The target was a leucine-binding protein domain-containing protein from Pseudomonadota.

Target sequence: MKHLSLLRTMFLSLAVPFAAAIPAAGAEMRIGVAAPLTGPFALLGQQLTDGAHLATTTAPTGEATTPIIIDDKCSAEGGAEAAETFIKAGVRIVTGFLCTEALEAALPLLGEKNIPVVTPAIREAGLIERRAKEPLPVFRLLLPRDREAVAAGDILANLWHDKAFAIIDDGTIRGRELAHAVRTQIEEKGLKPVLTETYRPGLDNQGALVALLRRAGATEVFIGGERDDAAAIAAAAAQLNYPLTIVGDEALRAAPGAVDLAPDTLMIAAPEAETLPAAAPAVAALRAAERPAEGYAVPGYAMLQIAIQAATAAETEKQPVLATLRTKTFDTALGTIRFDESGYRSDNPYRLFRYDGSQFVPAAE

Starting minibinder sequence: MTEEVKELVKKGEKALKEMKKGIRPPKKVLEEYQKVLKRYKKEYGEDSKEYKEAKEEFDKLYKEVKEETAPYREFFLGY

Folding the sequences together gives this model.
């Protein structure tokens, strides 16, 4: 009788159903966020972390976790310190980084631990990444300029197959590299500009440039240059009664100068993230929290959605988070995202926009 | 200078102070001001006192924004 009572009591005390119900799932989903939260970029870092925080409030129950947010100081030292902190905290995936120097310092440390990074802001592999013996585990939501140029080449080849066009640049590194990349892509599609020219930027009167375009017979021009230059060229063309269509990149979306762009000026750019249909829940969450839905806020929301989905899938399927980033699709405020073999989003978001006299609106390609 | 331009100058000065705390162009303020310049050019004419005074103050603001943000252009592409 006493022996049976002890055995029944032991079996009843071994009923551990309470502990198994709520577990380990939260601990397995530790997510890091690195951003510049001090110094000249702190406002941008705040946008990124606002978006990331709000993505946790809309995540499915049991998948949400508070991210570990570290100031990377937009520096190599800050990036390395952030990586060390994430490793010690058991972070499974890191998101963020606005500054190449911070990411480049963090990547070797995180890579040794197979901790992947999703960055919304850094287009290009830096020196450390390019020199690595094996690919470092970085995934990018922002495309490199070569992919921008591919989209521009496709769009312009369709628009300009029966037109005489020019390609011009402002003589800056950015403007020359853009114009050269676009020219390369157009020429690979069998088209050739009637003029290529480095123009002098910042002139109030671009009449000499318009006269050069007219002598070459160019009715279309791609500009590797700033919004104000496009505005000045359009004003000069109008003064000379010369029909000219100007196409540029997202530099044409910049803050305007005193002279406006001509109506029907074209821009090849990615849509602003807050305007995407998939961004509507993120925008609503930001506005309810009285935060601006601009800059890095929606990209920050999306990068954390990816991290939550990737970590959840990795746990459910019992595979590394790195493997889920390479093989899965993610539903995000930026749309459905899949990463290619180079770690870039596989879709190309660059589209044609037209200036209606007040704003850029989607245009038919 | 019109009262409308005086208000835009005040908004611009406030935006410059905020920009100096964290590098970011005050794009919305510049867009608002440019819309006013377009209206003044149409309503008063390019050679008018009203347009010239408004443009002079705009050009000062714009120059300072461009100088302060130029080293950080990559962060503000399309901004």
């Amino acid at each position: 009788m006493k022996h049976l009572s002890l055995l029944r009591t032991m079996f009843l005390s071994l009923a551990v159903p309470f502990a198994a119900a709520i577990p380990a799932a939260g601990a397995e989903m530790r997510i890091g966020v690195a951003a510049p939260l001090t110094g000249p970029f702190a406002l941008l870092g705040q946008q990124l972390t606002d978006g990331a925080h709000l993505a946790t409030t809309t995540a499915p129950t049991g998948e949400a976790t508070t991210p570990i947010i570290i100031d990377d100081k937009c520096s190599a030292e800050g990036g390395a310190e952030a990586a060390e902190t994430f490793i010690k905290a058991g972070v499974r995936i890191v998101t963020g980084f606005l500054c190449t120097e911070a990411l480049e310092a963090a990547l070797p440390l995180l890579g040794e631990k197979n901790i992947p990074v999703v960055t919304p802001a850094i287009r290009e592999a830096g020196l450390i990444e390019r020199r690595a013996k094996e690919p470092l585990p970085v995934f990018r939501l922002l495309l490199p300029r070569d992919r921008e140029a591919v989209a521009a080449g496709d769009i312009l080849a369709n628009l300009w197959h029966d037109k005489a066009f020019a390609i011009i640049d402002d003589g800056t590194i950015r403007g020359r590299e853009l114009a050269h990349a676009v020219r390369t892509q157009i020429e690979e599609k069998g088209l050739k500009p009637v003029l290529t020219e480095t123009y002098r930027p910042g002139l109030d009167n671009q009449g000499a440039l318009v006269a050069l375009l007219r002598r070459a017979g160019a009715t279309e021009v791609f500009i590797g240059g700033e919004r104000d230059d496009a505005a000045a060229i359009a004003a000069a063309a109008a003064q000379l009664n010369y029909p000219l269509t100007i196409v540029g990149d997202e530099a044409l979306r910049a803050a305007p100068g005193a002279v406006d762009l001509a109506p029907d000026t074209l821009m090849i750019a990615a849509p602003e993230a807050e305007t995407l249909p998939a961004a509507a829940p993120a925008v609503a969450a930001l506005r309810a929290a009285e935060r601006p839905a601009e800059g890095y806020a929606v990209p920050g929301y999306a990068m954390l959605q990816i991290a939550i989905q990737a970590a959840t899938a990795a746990e459910t399927e019992k595979q590394p988070v790195l493997a889920t980033l390479r093989t899965k699709t993610f539903d995000t405020a930026l749309g459905t995202i899949r990463f290619d073999e180079s770690g870039y989003r596989s879709d190309n978001p660059y589209r044609l926009f037209r200036y209606d006299g007040s704003q850029f609106v989607p245009a038919a390609e | 200078m019109t009262e409308e331009v005086k208000e835009l100058v005040k908004k611009g000065e406030k935006a410059l102070k905020e920009m100096k705390k964290g590098i970011r162009p005050p794009k919305k303020v510049l867009e608002e001001y440019q819309k006013v310049l377009k209206r003044y050019k149409k309503e008063y004419g390019e050679d008018s006192k009203e347009y010239k005074e408004a443009k002079e103050e705009f050009d000062k603001l714009y120059k300072e924004v461009k100088e302060e943000t130029a080293p950080y252009r990559e962060f503000f592409l399309g901004y």

Nothing here was measured in a lab; every structure and every outcome was a computer prediction.

## Position 30

The first candidate had valine in place of Leu30, in the binder's second helix. Per the model, binding moved sharply downward. Leucine had only grazed the target's Ala255 and Pro256, and valine rested against Ala255. But the binder shifted, and despite new contacts elsewhere, its Lys27 left the target's Ala255 and its Lys28 lost a salt bridge to the target's Glu294. Valine, shorter and less suited to helices, may have changed how the helix sat. The starting design remained the parent sequence.

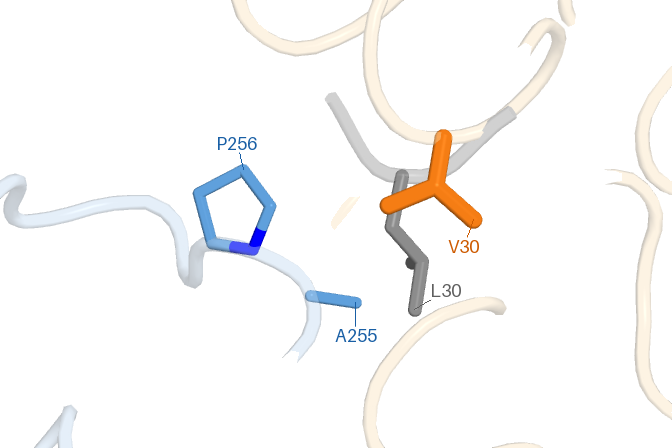
Valine (orange) in place of the binder's Leu30 (gray), with the target's Ala255 and Pro256 in blue. In every panel, a dashed line is a polar contact in that particular model; a bond that most other predictions lack is treated as absent in the text.

## Positions 62 and 77

With glycine in place of Tyr62 in the third helix, and lysine in place of Leu77 in the tail, predicted binding came out weaker than for the parent sequence. Tyrosine had hydrogen-bonded to the target's Asp228 and lain against Pro256 and Gly257; glycine kept none of this. Leucine had skimmed the target's Glu250. Lysine formed a salt bridge there and touched Leu142, but brought its positive charge near the target's Arg123 and Arg174. The binder also moved. Either edit could have been responsible, and neither was kept.

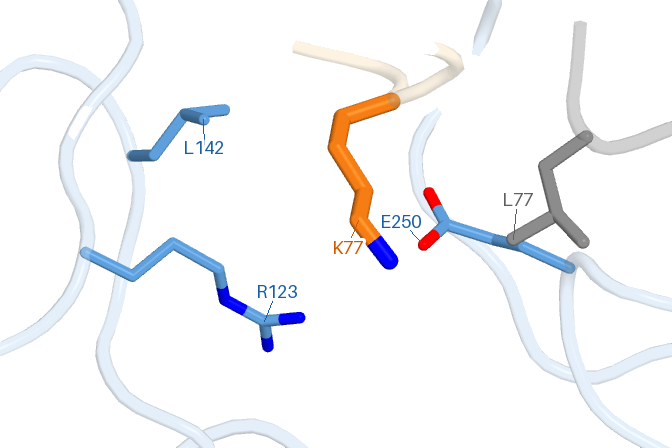
Lysine in place of Leu77 near the target's Arg123, Leu142 and Glu250, with the old binder overlaid on the new pose.

## Position 23

Put simply, aspartate in place of Ile23 was predicted to leave the binder sticking much as before. In this loop between the first two helices, isoleucine had made no lasting contact, and aspartate only brushed the target's Leu43. Apparently neither side chain had much to contribute in this arrangement. The parent sequence stood.

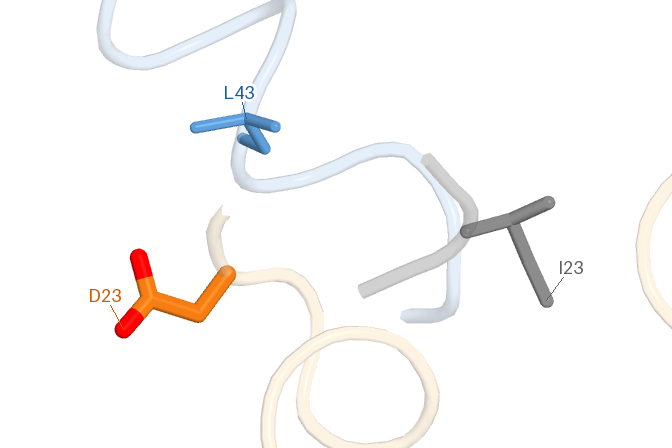
Aspartate in place of Ile23 beside the target's Leu43, with the old binder overlaid on the new pose.

## Position 34

Next came arginine in place of Gln34, in the second helix, and modelled binding moved downward. Glutamine had fitted against the target's Pro256 and Asp260, hydrogen-bonding to Asp260 and the backbone of Gly257. Arginine made a salt bridge with Asp260 and touched Ala258, but gave up Pro256 and the backbone bond as the binder shifted. The charge pairing probably could not make up for glutamine's fit along this target loop, and glutamine stayed.

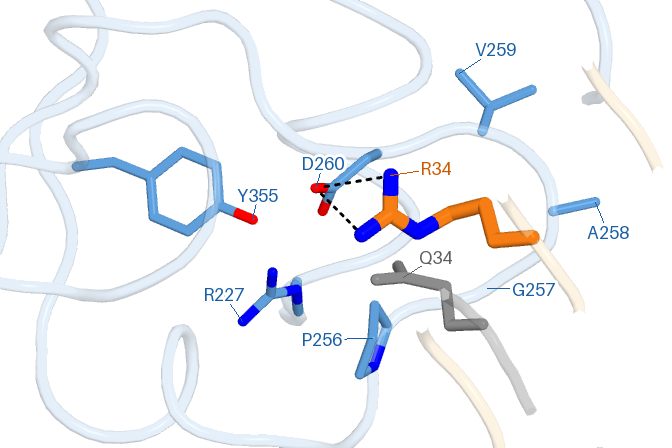
Arginine in place of Gln34, with target residues including Pro256, Gly257, Ala258 and Asp260.

## Position 22

With serine in place of Gly22, in the loop after the first helix, computed binding came out stronger than for the parent sequence. Glycine had scarcely reached the target's Leu43, whereas serine hydrogen-bonded to its Glu294. The binder resettled, giving up some second-helix contacts, while its Ile23 nestled against the target's Leu43 and Leu44 and made a backbone hydrogen bond to Glu294. Replacing a flexible glycine may have helped the whole loop to engage. This candidate became the parent sequence.

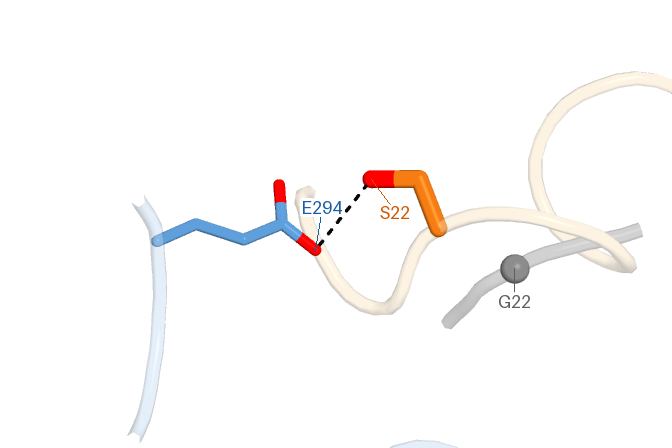
Serine in place of Gly22 beside the target's Glu294, with the old binder overlaid on the new pose.

## Position 58

Arginine in place of Phe58, in the third helix, made the binder stick far less tightly in the prediction. The ring had covered the target's Gly257 and Ala258. Arginine still touched Gly257 and hydrogen-bonded to the backbone there and at Pro256, but it left Ala258, as did the binder's Lys55. The binder's Tyr62 also came away from the target's Pro256. These small target residues seemed to prefer a flat, nonpolar partner, even over new hydrogen bonds. The edit was dropped.

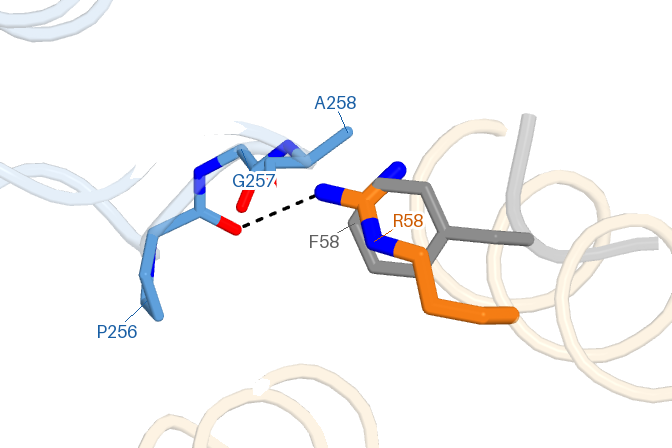
Arginine in place of Phe58, with the target's Pro256, Gly257 and Ala258.

## Positions 20 and 77

This candidate combined asparagine in place of Lys20, in the first helix, with proline in place of Leu77, in the tail. Per the model, binding moved upward. The local contacts did not explain why: both residues at position 20 merely grazed the target's Leu43, and proline sat against the target's Arg174, Glu250 and Ala251, as leucine now did in the parent sequence. Elsewhere, among other changes, the binder's Arg24 traded a salt bridge to the target's Glu294 for a backbone hydrogen bond. Proline may have stiffened the tail, but neither edit was tested alone. Both were carried forward.

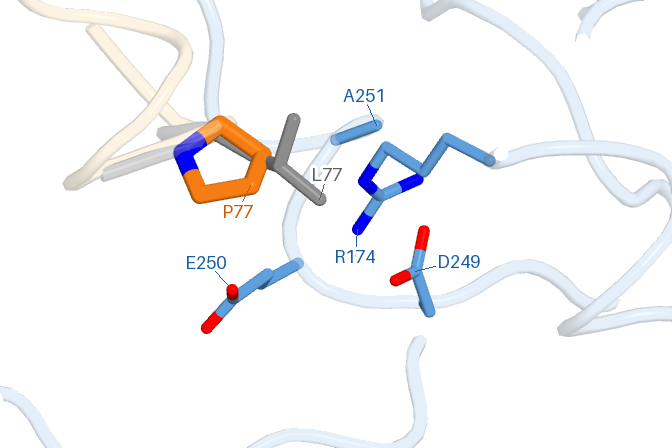
Proline in place of Leu77, with the target's Arg174, Asp249, Glu250 and Ala251.

## Positions 21 and 75

With valine in place of Lys21 in the first helix, and arginine in place of Phe75 in the third, predicted binding came out weaker. Position 21 stayed at the fringe of the target's Leu43 and Pro292. Phenylalanine, though, had nested among the target's Phe41, Leu44, Leu98 and Tyr296. Arginine kept only Phe41 and added a salt bridge to Glu101. Leaving that hydrophobic patch was the likelier cause, although the paired edits left this unproven. Neither was kept.

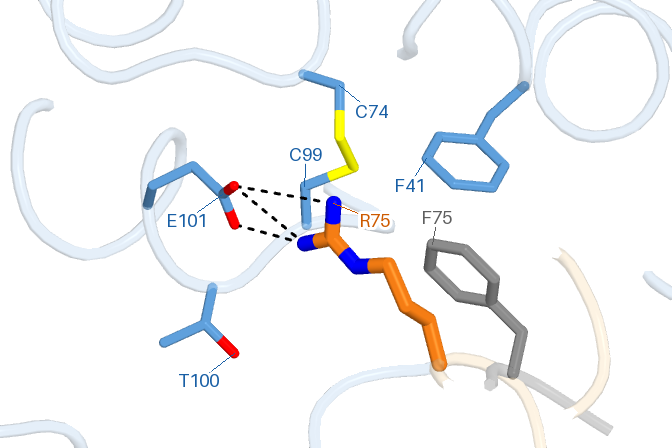
Arginine in place of Phe75 near target residues including Phe41 and Glu101, with the old binder overlaid on the new pose.

## Position 22 again

Put simply, arginine in place of Ser22 left the binder's expected grip about the same. Both loop residues leaned on the target's Pro292, but arginine lacked serine's hydrogen bond to the target's Glu294. That suggested the bond was dispensable, and that the earlier gain may have owed more to replacing glycine. Serine stayed in the parent sequence.

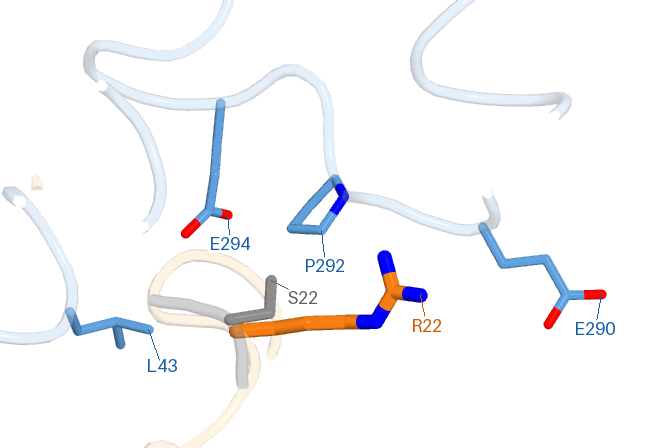
Arginine in place of Ser22, with the target's Leu43, Glu290, Pro292 and Glu294.

## Positions 72 and 76

Then came glutamine in place of Tyr72, in the third helix, and histidine in place of Phe76, in the tail. Modelled binding moved steeply downward. Glutamine preserved tyrosine's contact with the target's Leu44. Histidine, however, abandoned phenylalanine's seat on the target's Gly295 and Tyr296 and only just reached Arg253. The tail's contacts rearranged, and the binder's Phe75 lost the target's Leu98. A smaller, more polar ring plausibly suited this surface poorly, though the glutamine could have contributed. Both edits were discarded.

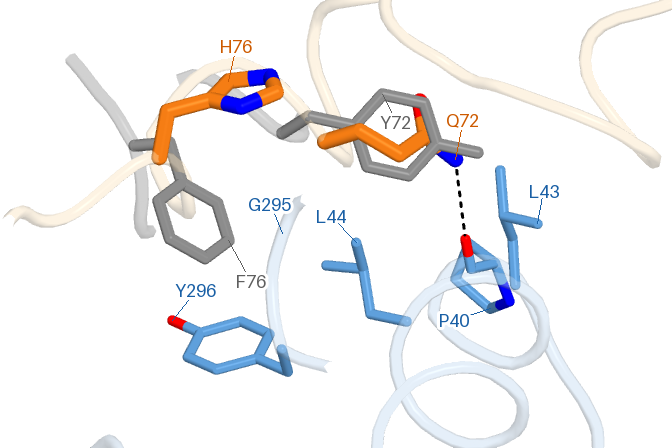
Histidine in place of Phe76 and glutamine in place of Tyr72, with target residues including Leu44, Gly295 and Tyr296.

## Position 62 again

With serine in place of Tyr62, computed binding came out about equal to that of the parent sequence. Tyrosine's bond to the target's Asp228 and its packing against Pro256 and Gly257 gave way to a hydrogen bond with the Pro256 backbone. One helical turn along, the binder's Lys66 picked up a salt bridge to the target's Asp228 and a contact with Ala255, perhaps compensating. The ring thus looked replaceable, but the edit was not adopted.

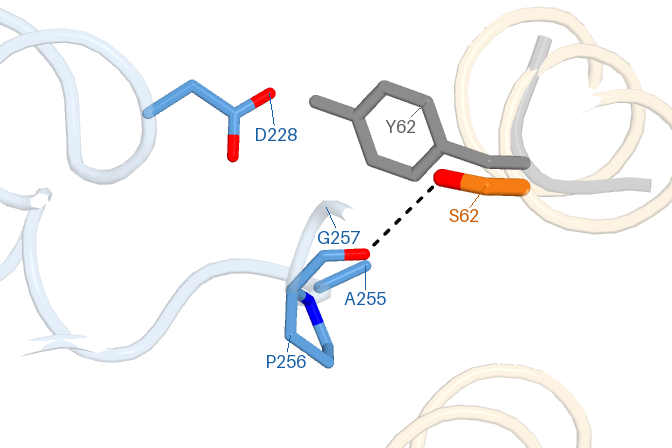
Serine in place of Tyr62, with the target's Asp228, Ala255, Pro256 and Gly257.

## Position 24

Lysine in place of Arg24, at the start of the second helix, was predicted to leave the binder sticking about as tightly. Like arginine, lysine formed salt bridges with the target's Glu272 and Glu274, lay against Glu294, and hydrogen-bonded to it through the backbone. Either positive side chain seemed to satisfy this acidic patch. The parent sequence kept arginine.

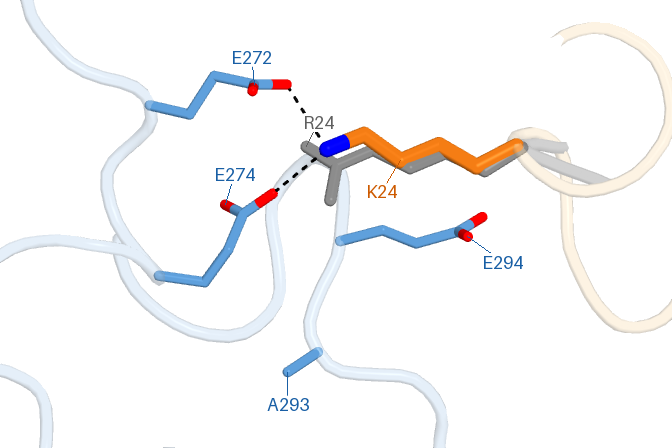
Lysine in place of Arg24, with the target's Glu272, Glu274, Ala293 and Glu294.

## Positions 27 and 76

This candidate had glutamate in place of Lys27, in the second helix, and glutamate in place of Phe76, in the tail. Per the model, binding moved far downward. Lysine had hydrogen-bonded to the backbone of the target's Arg253 and lain along Ala254 and Ala255, while phenylalanine had covered the target's Gly295 and Tyr296. The edited binder could not be placed reliably, so its contacts were unknown. Lost packing and added negative charge near an acidic surface were both plausible causes, and neither edit could be singled out. Both were dropped.

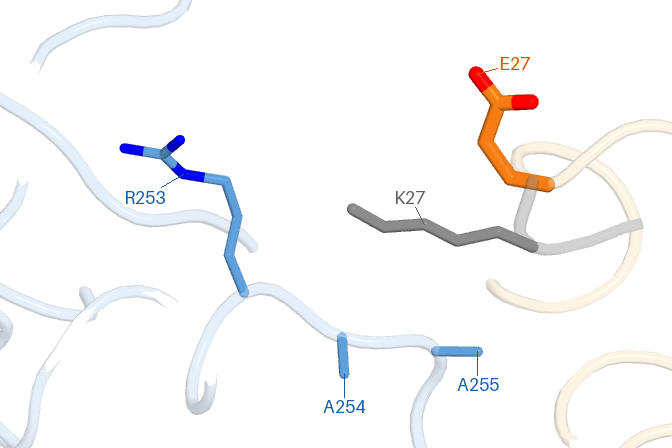
Glutamate in place of Lys27 near the target's Arg253, Ala254 and Ala255, with the candidate overlaid on the earlier design's pose.

## Position 37

With phenylalanine in place of Leu37, in the second helix, predicted binding came out weaker than for the parent sequence. Both side chains met the target's Ala258, but the binder's Lys55 lost its own contact with that alanine. The bulkier ring may have crowded the spot, though the contacts offered little further explanation. Leucine stayed.

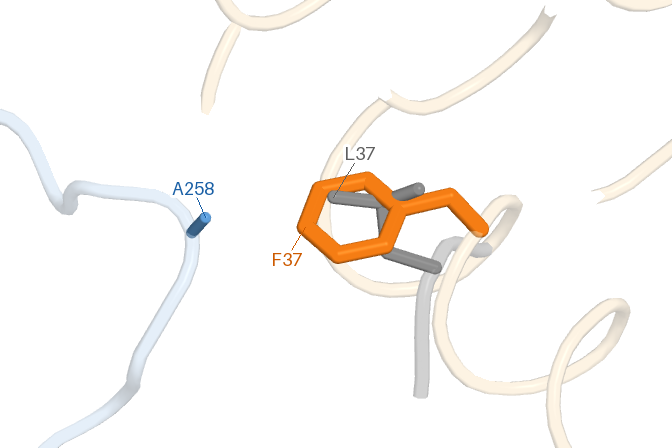
Phenylalanine in place of Leu37, with the target's Ala258.

## What the predictions favored

The best design overall carried asparagine in place of Lys20, serine in place of Gly22 and proline in place of Leu77. It was predicted to bind far better than the starting design, with a confidently modelled interface.

Final sequence: MTEEVKELVKKGEKALKEMNKSIRPPKKVLEEYQKVLKRYKKEYGEDSKEYKEAKEEFDKLYKEVKEETAPYREFFPGY

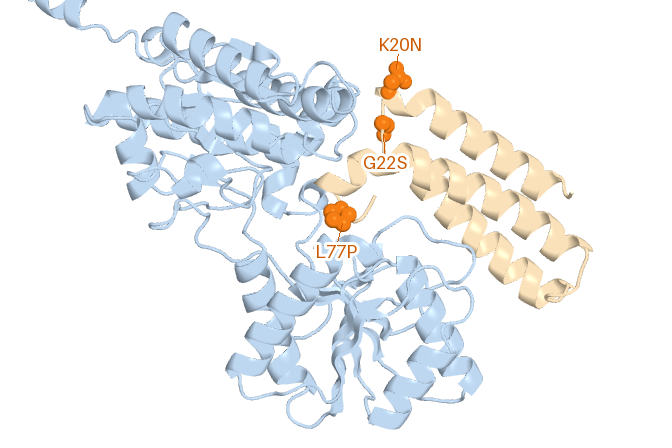
The whole final complex, with the target in pale blue, the binder in pale orange and the side chains that differ from the start as orange spheres.

So what did this target want from a binder? At its hydrophobic patch around Phe41, Leu44, Leu98 and Tyr296, the predictions favored large nonpolar rings, the binder's Phe75 and Phe76, although that evidence came from paired edits. Along the target's loop from Arg253 to Asp260, they favored leucine at binder positions 30 and 37, a hydrogen-bonding glutamine at 34 and phenylalanine at 58, with lysines at 27 and 38 holding either end. Near the target's Glu272, Glu274 and Glu294, they favored serine or arginine over glycine at binder position 22, and accepted either arginine or lysine at 24. Binder position 62 tolerated serine, and proline at 77 was favored together with asparagine at 20.

The predictions argued against shrinking the binder's Leu30, enlarging its Leu37, or making positions 27 and 76 both acidic. Above all, they disfavored trading a well-fitted side chain at 34, 58 or 75 for a charged one, even when the trade offered a new salt bridge or hydrogen bond.